# Mutating a minibinder against an Actinomadura anti-sigma factor antagonist

The target was an anti-sigma factor antagonist from Actinomadura.

Target sequence: MNLSLRTGPAERVAVVHIGGEIDIACADGMRDHLMAALRAAEDALVVDFAGVEFMDCSGLRALVAARARAEFLRKRLYLASVPERVQRIIRLGGLDGAFAYCNEAAVPDHVLS

Starting binder sequence: SSDKEFDELQKRLKARLNRTFKYLKKFDSEEAKRVIEEGKRRLKAIIKKGEKFKKEGRKEEFDEEFDRLNFFLTAALEILKLKERLENLKKIAN

Predicted structure:
């Protein structure tokens, strides 16, 4: 398992930094981490993919679960710094229109509106 | 050389795919066996295409072929996991 997870300090917007490889061995752990970060954030969660080297369908399923939870909690979920390889996996899943994106892990103005 | 780089890439990609096969084998079901067999057929086809990709220096396209196959296998794996969870929920509800 080569997954790293780190949540930065934030009250309104939480940022989770992901690194390494996301596969079936660690996807459930990633999902649980994202769920906890969503509960702690008042408004939004940003998932930062800058350090992600690989993701498969198990990782994609974890993101879908996080999006569903965000909708239930009436919070926003954004993906940031998504590498082309990860974007390819999202497209393979038919989900390229299913997520909101932002350009950086910092809180963009449109997230606060 | 570029030939050595391509061979190293193929080795890494095959190793990742073999890890996915290992997870599929844990289900010990006819559906999992069919998925594994289809996966092996597709892998053989990708390796055959790999000689052309190697000659043409098309490492990204070769990498994409492995990503497509691994996505198929892991999608099937997630479906198998979901079916198992649903069967367990039905037992609890009864």
């Amino acid at each position: 398992m080569n997954l790293s997870l780190r949540t930065g300090p934030a009250e309104r917007v939480a940022v989770v930094h992901i690194g390494g490889e996301i596969d079936i061995a660690c996807a459930d752990g990633m999902r649980d981490h994202l769920m906890a970060a969503l509960r702690a954030a008042e408004d939004a969660l940003v998932v930062d993919f800058a350090g992600v080297e690989f993701m498969d369908c198990s990782g994609l399923r974890a993101l879908v679960a996080a999006r569903a939870r965000a909708e239930f909690l009436r919070k926003r979920l954004y993906l940031a710094s998504v590498p082309e390889r990860v974007q390819r996996i999202i497209r393979l899943g038919g989900l390229d229109g299913a997520f909101a994106y932002c350009n950086e892990a910092a809180v963009p103005d449109h997230v606060l509106s | 050389s570029s030939d050595k780089e391509f061979d190293e890439l193929q080795k890494r990609l095959k190793a990742r795919l073999n890890r996915t096969f290992k997870y599929l084998k844990k289900f010990d079901s006819e559906e999992a066996k069919r998925v594994i067999e289809e996966g092996k057929r597709r892998l053989k086809a990708i390796i055959k295409k790999g000689e052309k990709f190697k000659k043409e220096g098309r490492k990204e396209e070769f990498d994409e072929e492995f990503d497509r196959l691994n996505f198929f296998l892991t999608a099937a794996l997630e479906i198998l996991k979901l079916k198992e969870r649903l069967e367990n929920l039905k037992k609890i509800a009864n």

All structures and binding outcomes here came from computational predictions, and none was measured.

## Trial 1: R16F and L77F

With R16F in the binder's first helix and L77F in its third, the design was predicted to bind much better than the starting sequence. Arg16 had formed a salt bridge with target Glu21 and rested on Phe54, but it also sat near the target's positive Arg85. Phe16 gave up the salt bridge and spread across target loop residues Glu21, Ile22, Asp23, Phe54 and Asp56. Phe77 lay against target Ile24, as the leucine had.

Nearby, binder Leu9 and Arg12 gained contact with target Phe54, and Arg12 paired with Glu53. Binder Glu64 lost its salt bridge to target Arg88, and Phe71 lost touch with target Leu60. Covering the loops with a ring while removing a repulsion could explain the gain, though the two mutations were not tested separately. This design became the parent.

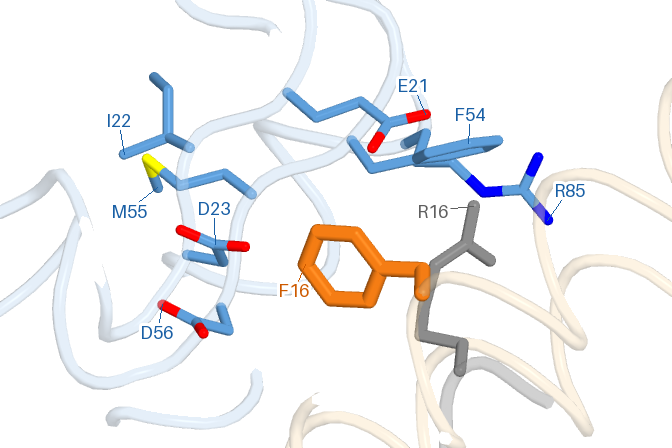
R16F beside target Glu21, Ile22, Asp23, Phe54 and Asp56, with the old side chain gray, the new one orange and target residues blue. Each close-up shows one of several predicted models, with close polar atoms joined by dashes; only those that persist from model to model count as bonds in the text.

## Trial 2: E64R and A75E

Computed binding fell sharply with E64R and A75E, both in the third helix. In the parent, Glu64 leaned against target Arg88 and Ala75 just grazed target Cys57. The mutant could not be placed reliably on the target, so there were no new contacts to interpret. An arginine facing Arg88 could be repelled, and a glutamate might fit poorly where a methyl group had been. Neither mutation was kept.

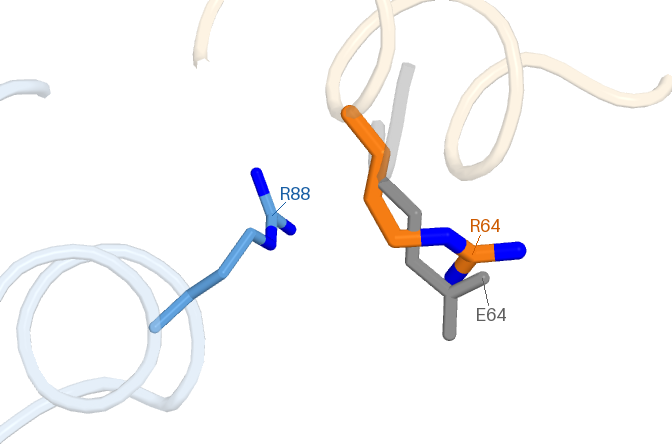
E64R in the binder, shown with target Arg88.

## Trial 3: E64D

E64D alone made the design far less likely to bind, by the model. Aspartate kept the negative charge but was one carbon shorter, and it hardly reached target Arg88. Binder Asn70 also lost its hydrogen bond to the backbone of target Met55, while Phe16 and Asp67 lost packing with target Ile22 and Arg85, respectively. A new contact between binder Thr20 and target Ile24 did not compensate. Charge alone was evidently insufficient here, and reach probably mattered too. The parent kept Glu64.

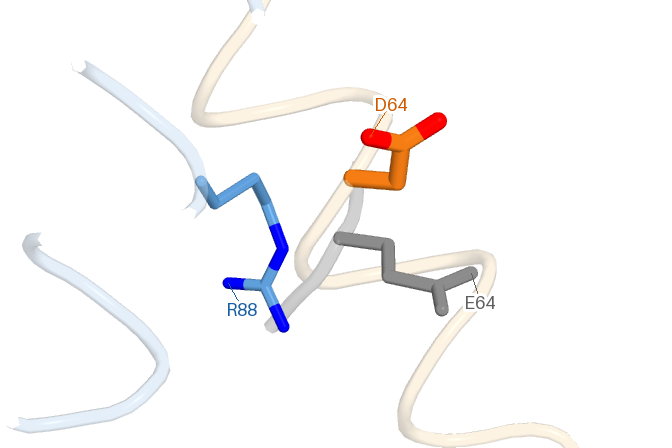
E64D next to target Arg88.

## Trial 4: E60R and E64Q

The third-helix pair E60R and E64Q was predicted to bind much worse. Binder Glu60 had formed a salt bridge with target Arg88 while sitting near the like-charged Glu84. Arg60 reversed that arrangement, pairing with Glu84 and facing Arg88. Gln64 still touched Arg88, but without a charge.

Together, the mutations removed two acids from around Arg88, which may have cost more than the new salt bridge returned. Binder Leu9 and Phe16 also lost contacts with the target's loops. The parent was unchanged.

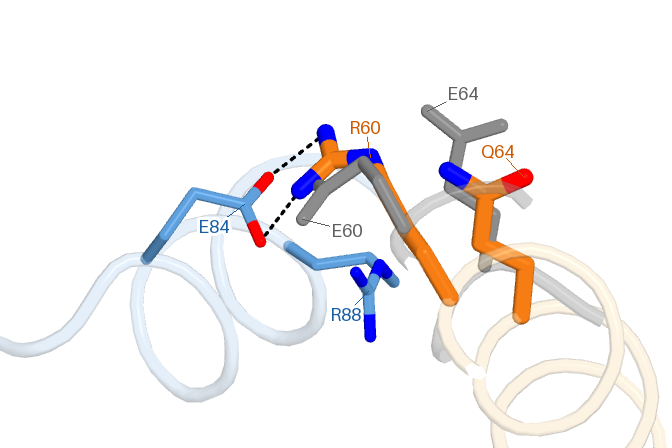
E60R and E64Q with target Glu84 and Arg88.

## Trial 5: Y23F and A75G

Combining Y23F in the first helix with A75G in the third sent computed binding far down. Phe23 covered target Ile24 and Ala25 just as Tyr23 had, and a faint contact at binder position 75 shifted from target Cys57 to Arg61. Elsewhere, Leu9, Arg12 and Phe16 each lost a contact, while binder Asp63 gained a salt bridge with target Arg88.

The small changes at the mutated sites did not explain so large a drop. The missing hydroxyl or glycine's tendency to weaken helices could have contributed. Both mutations were dropped.

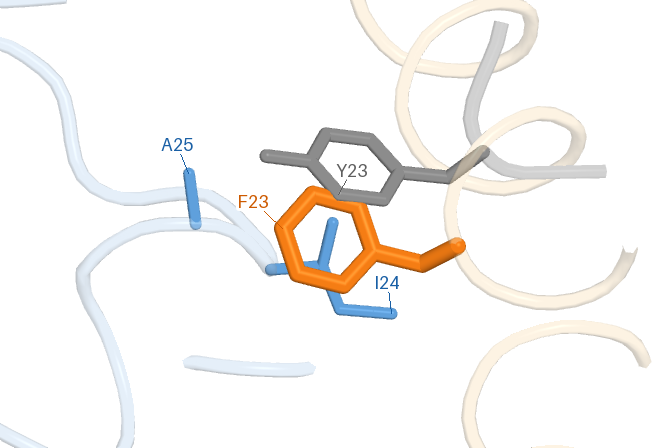
Y23F beside target Ile24 and Ala25.

## Trial 6: E78L

E78L, in the third helix, was predicted to bind better. Glu78 had made a hydrogen bond to target Ser58 and a salt bridge with Arg61. Leucine could make neither, but it nestled against Cys57, Ser58 and Arg61 on that target helix.

Polar interactions must repay the cost of stripping water from a charged group. Leucine avoids that cost and can lie along the carbon portion of an arginine, which may be why it suited this spot. The mutant became the parent.

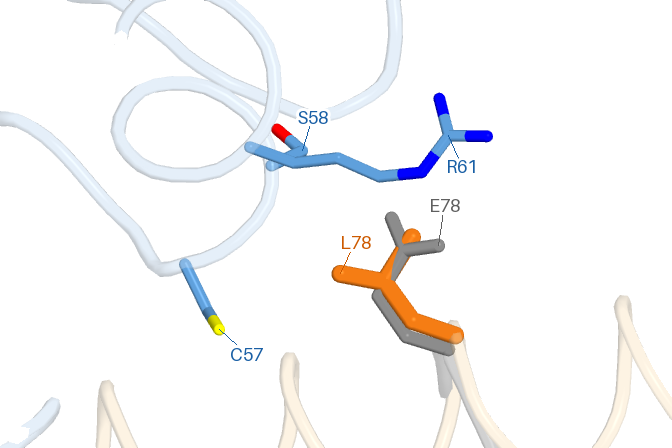
E78L with target Cys57, Ser58 and Arg61.

## Trial 7: L13N and F77I

The model rated the design carrying L13N and F77I less likely to bind. In the first helix, Leu13 had touched target Phe54 and Arg85, whereas Asn13 offered only a hydrogen bond to Arg85. Ile77 preserved the contact with target Ile24.

Binder Leu9 and Arg12 also came away from Phe54, and Phe16 from Ile22. This suggested a loosening of the nonpolar cluster around Phe54, although a cost from the smaller residue at 77 could not be excluded. The parent stayed in place.

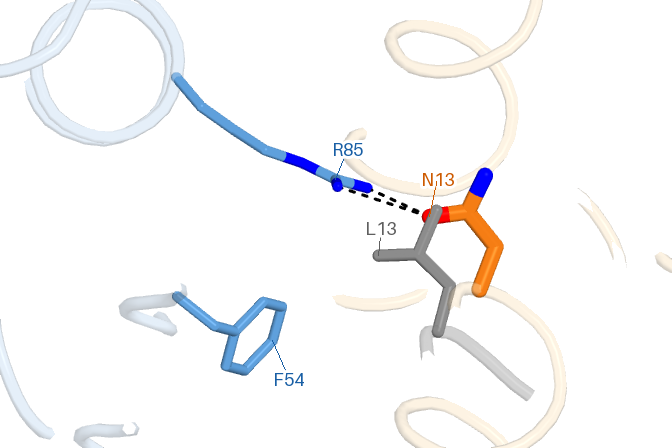
L13N near target Phe54 and Arg85.

## Trial 8: R12K

R12K left computed binding about the same. Like the arginine before it, Lys12 in the first helix formed a salt bridge with target Glu53 and rested against Phe54, and it added some packing with Glu53. Both residues carry a positive charge on a long carbon chain, which seemed sufficient here. With no clear gain, the parent retained Arg12.

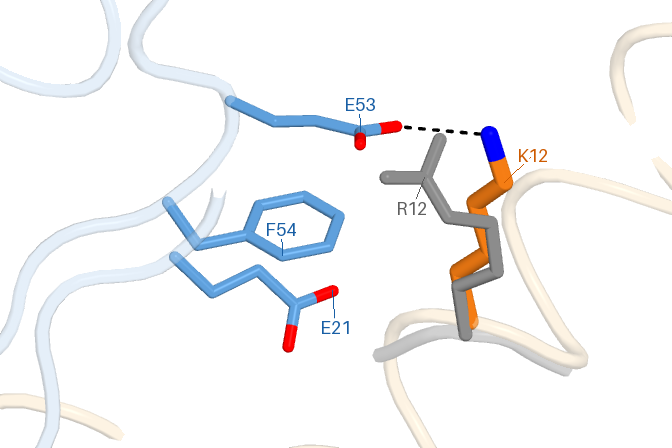
R12K with target Glu21, Glu53 and Phe54.

## Trial 9: F16Y

Computed binding went down with F16Y. The added hydroxyl made a hydrogen bond to target Glu21, and the ring still met Glu21 and Phe54, but it no longer touched Ile22, Asp23 or Asp56. Binder Leu9, Arg12 and Leu13 all lost contact with Phe54.

Gains elsewhere, including a salt bridge from binder Lys81 to target Asp28, did not make up the difference. Accommodating the hydroxyl may have displaced the ring and its neighbors. Phe16 stayed.

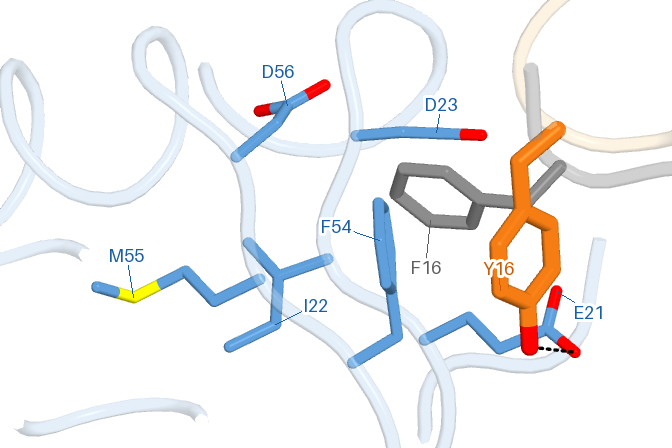
F16Y among target Glu21, Ile22, Asp23, Phe54, Met55 and Asp56.

## Trial 10: R12Q and N70D

R12Q together with N70D was predicted to bind far worse, and the model found no trustworthy arrangement of the complex. In the parent, Arg12 paired with target Glu53, while Asn70 in the third helix hydrogen-bonded to the backbone of target Met55 and touched Asp56.

Glutamine cannot form a salt bridge. Aspartate lacks asparagine's hydrogen-bond donor and would bring negative charge close to Asp56. Either change could have been responsible, and neither was carried forward.

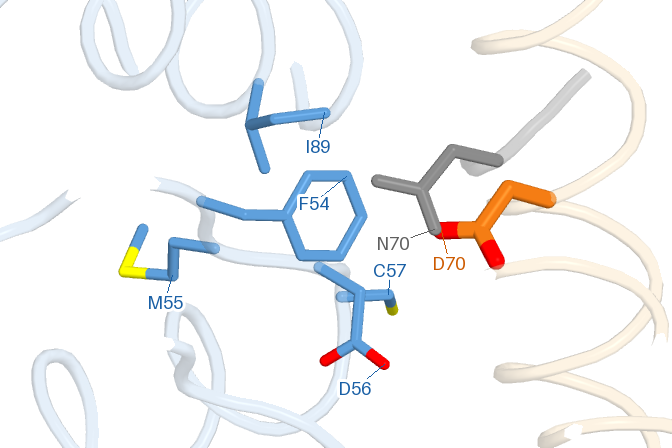
N70D with target Phe54, Met55, Asp56, Cys57 and Ile89.

## Trial 11: Y23E and F71Y

With Y23E and F71Y, the design was less likely to bind, by the model. Glu23 kept contact with target Ile24 but lost the one Tyr23 had made with Ala25. In the third helix, Phe71 had occupied a nonpolar patch formed by target Cys57, Ile89, Leu92 and Gly93, and Tyr71 no longer met Ile89.

Both mutations put more polar groups against nonpolar surface, a plausible reason for the decline, though their shares were unknown. The parent was retained.

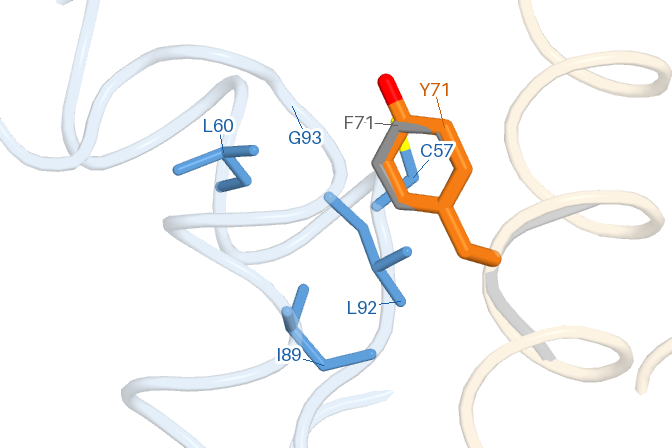
F71Y beside target Cys57, Leu60, Ile89, Leu92 and Gly93.

## Trial 12: E64I and F71R

E64I and F71R produced a large fall in computed binding. No dependable complex emerged, so any explanation rested on the parent's contacts. Isoleucine removed the acid beside target Arg88, while arginine would have brought a charge into the patch around target Ile89 and Leu92. Both looked chemically unfavorable, and both were discarded.

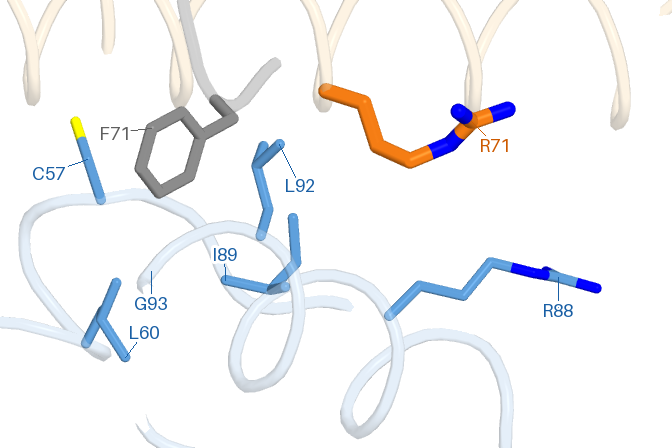
F71R with target Cys57, Leu60, Arg88, Ile89, Leu92 and Gly93.

## Trial 13: Y23L

The single mutation Y23L was predicted to bind much worse. Leu23 touched target Ile24 but, unlike tyrosine, missed Ala25. Nonpolar character alone therefore seemed insufficient, and tyrosine's broad ring, its hydroxyl or both may have mattered.

Losing Ala25 did not explain the size of the drop, since the Y23E design had lost the same contact and declined less. The parent kept Tyr23.

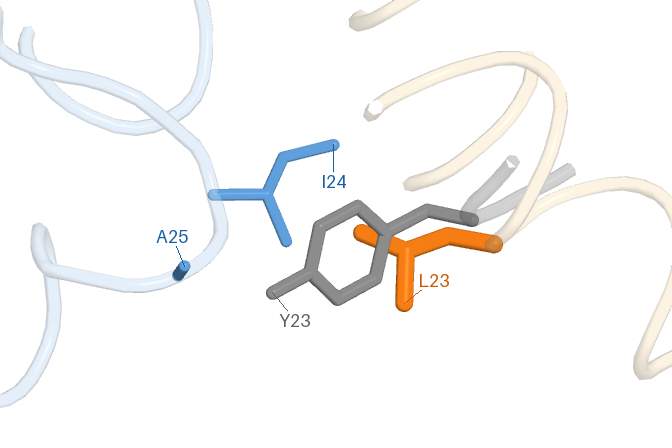
Y23L next to target Ile24 and Ala25.

## Trial 14: E64R

On its own, E64R lowered computed binding. Arg64 still lay against target Arg88, so the likely cost was the switch from an opposite charge to a like one. Alongside E64D, this suggested that the position benefited from both length and negative charge.

The decline was milder than in trial 2, hinting that A75E had added to that loss, although the parents differed at position 78. Glu64 remained.

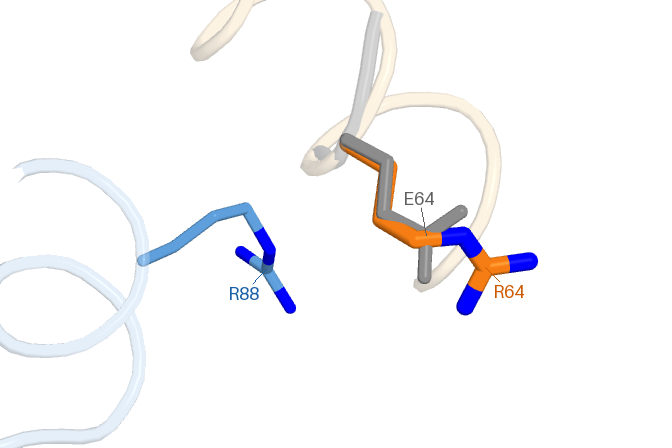
E64R alongside target Arg88.

## Trial 15: T74S

T74S, in the third helix, made the design more likely to bind, by the model. Ser74 touched target Asp56 and Cys57 and hydrogen-bonded to the Cys57 backbone, just as Thr74 had.

The contacts thus offered no explanation. Removing threonine's methyl group may have eased a tight fit, and serine is somewhat better tolerated in helices. This design became the parent.

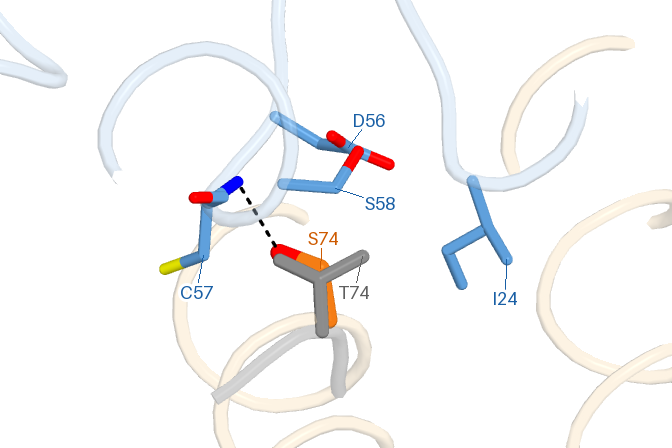
T74S with target Ile24, Asp56, Cys57 and Ser58.

## Trial 16: L9I and D63K

The design with L9I and D63K was predicted to bind worse. Leu9 in the first helix had rested on target Phe54, whereas Ile9 made no consistent contact. Asp63 in the third helix had formed a salt bridge with target Arg85, whereas Lys63 only brushed Arg85 and Arg88.

The altered branching at position 9 and the reversed charge at 63 could each have contributed. Neither mutation was kept.

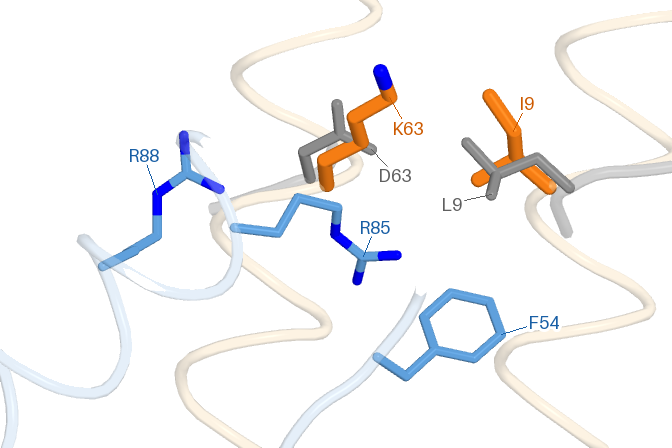
D63K and L9I with target Phe54, Arg85 and Arg88.

## The final design

The best design was the parent from trial 15, carrying R16F, T74S, E78L and L77F. It was predicted to bind far better than the starting sequence, and its interface was modelled with confidence.

Final binder sequence: SSDKEFDELQKRLKAFLNRTFKYLKKFDSEEAKRVIEEGKRRLKAIIKKGEKFKKEGRKEEFDEEFDRLNFFLSAAFLILKLKERLENLKKIAN

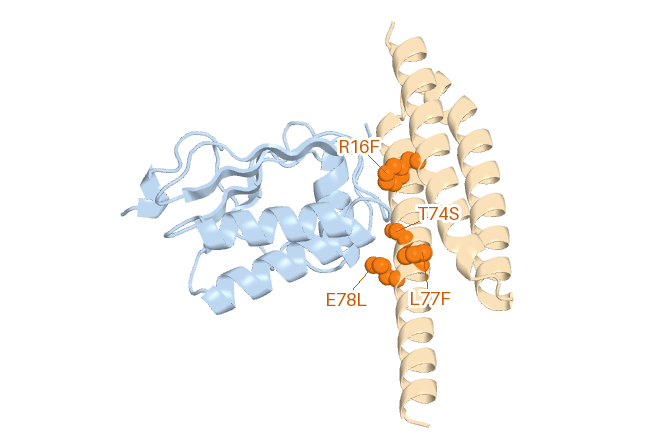
The whole final complex, with the target pale blue, the binder pale orange and side chains that differ from the start as orange spheres.

## What the predictions favored against this target

On the binder's first helix, the predictions favored a nonpolar cluster of Leu9, Leu13 and Phe16 around target Phe54, with phenylalanine preferred to tyrosine at 16. Positive residues met the neighboring acids: arginine or lysine at 12 for target Glu53, and Arg19 for Glu21 and Asp23. Binder Tyr23 covered target Ile24 and Ala25 and, in the final model, hydrogen-bonded to target Asp23. Every design that replaced this tyrosine fared worse.

On the third helix, binder Glu60, Asp63, Glu64 and Asp67 faced target Arg85 and Arg88. Phe71 occupied the patch around target Ile89 and Leu92, Phe77 met Ile24, and leucine was favored over glutamate at 78. Binder Asn70 and the small Ser74 supplied hydrogen bonds to the target backbone at Met55 and Cys57.

The predictions argued against shortening or reversing the acid at 64, and against giving up broad packing for a polar bond at 16. Removing the other acids, making positions 13 or 71 more polar, or placing an acid at 70 also looked unfavorable, though that evidence came only from paired mutations.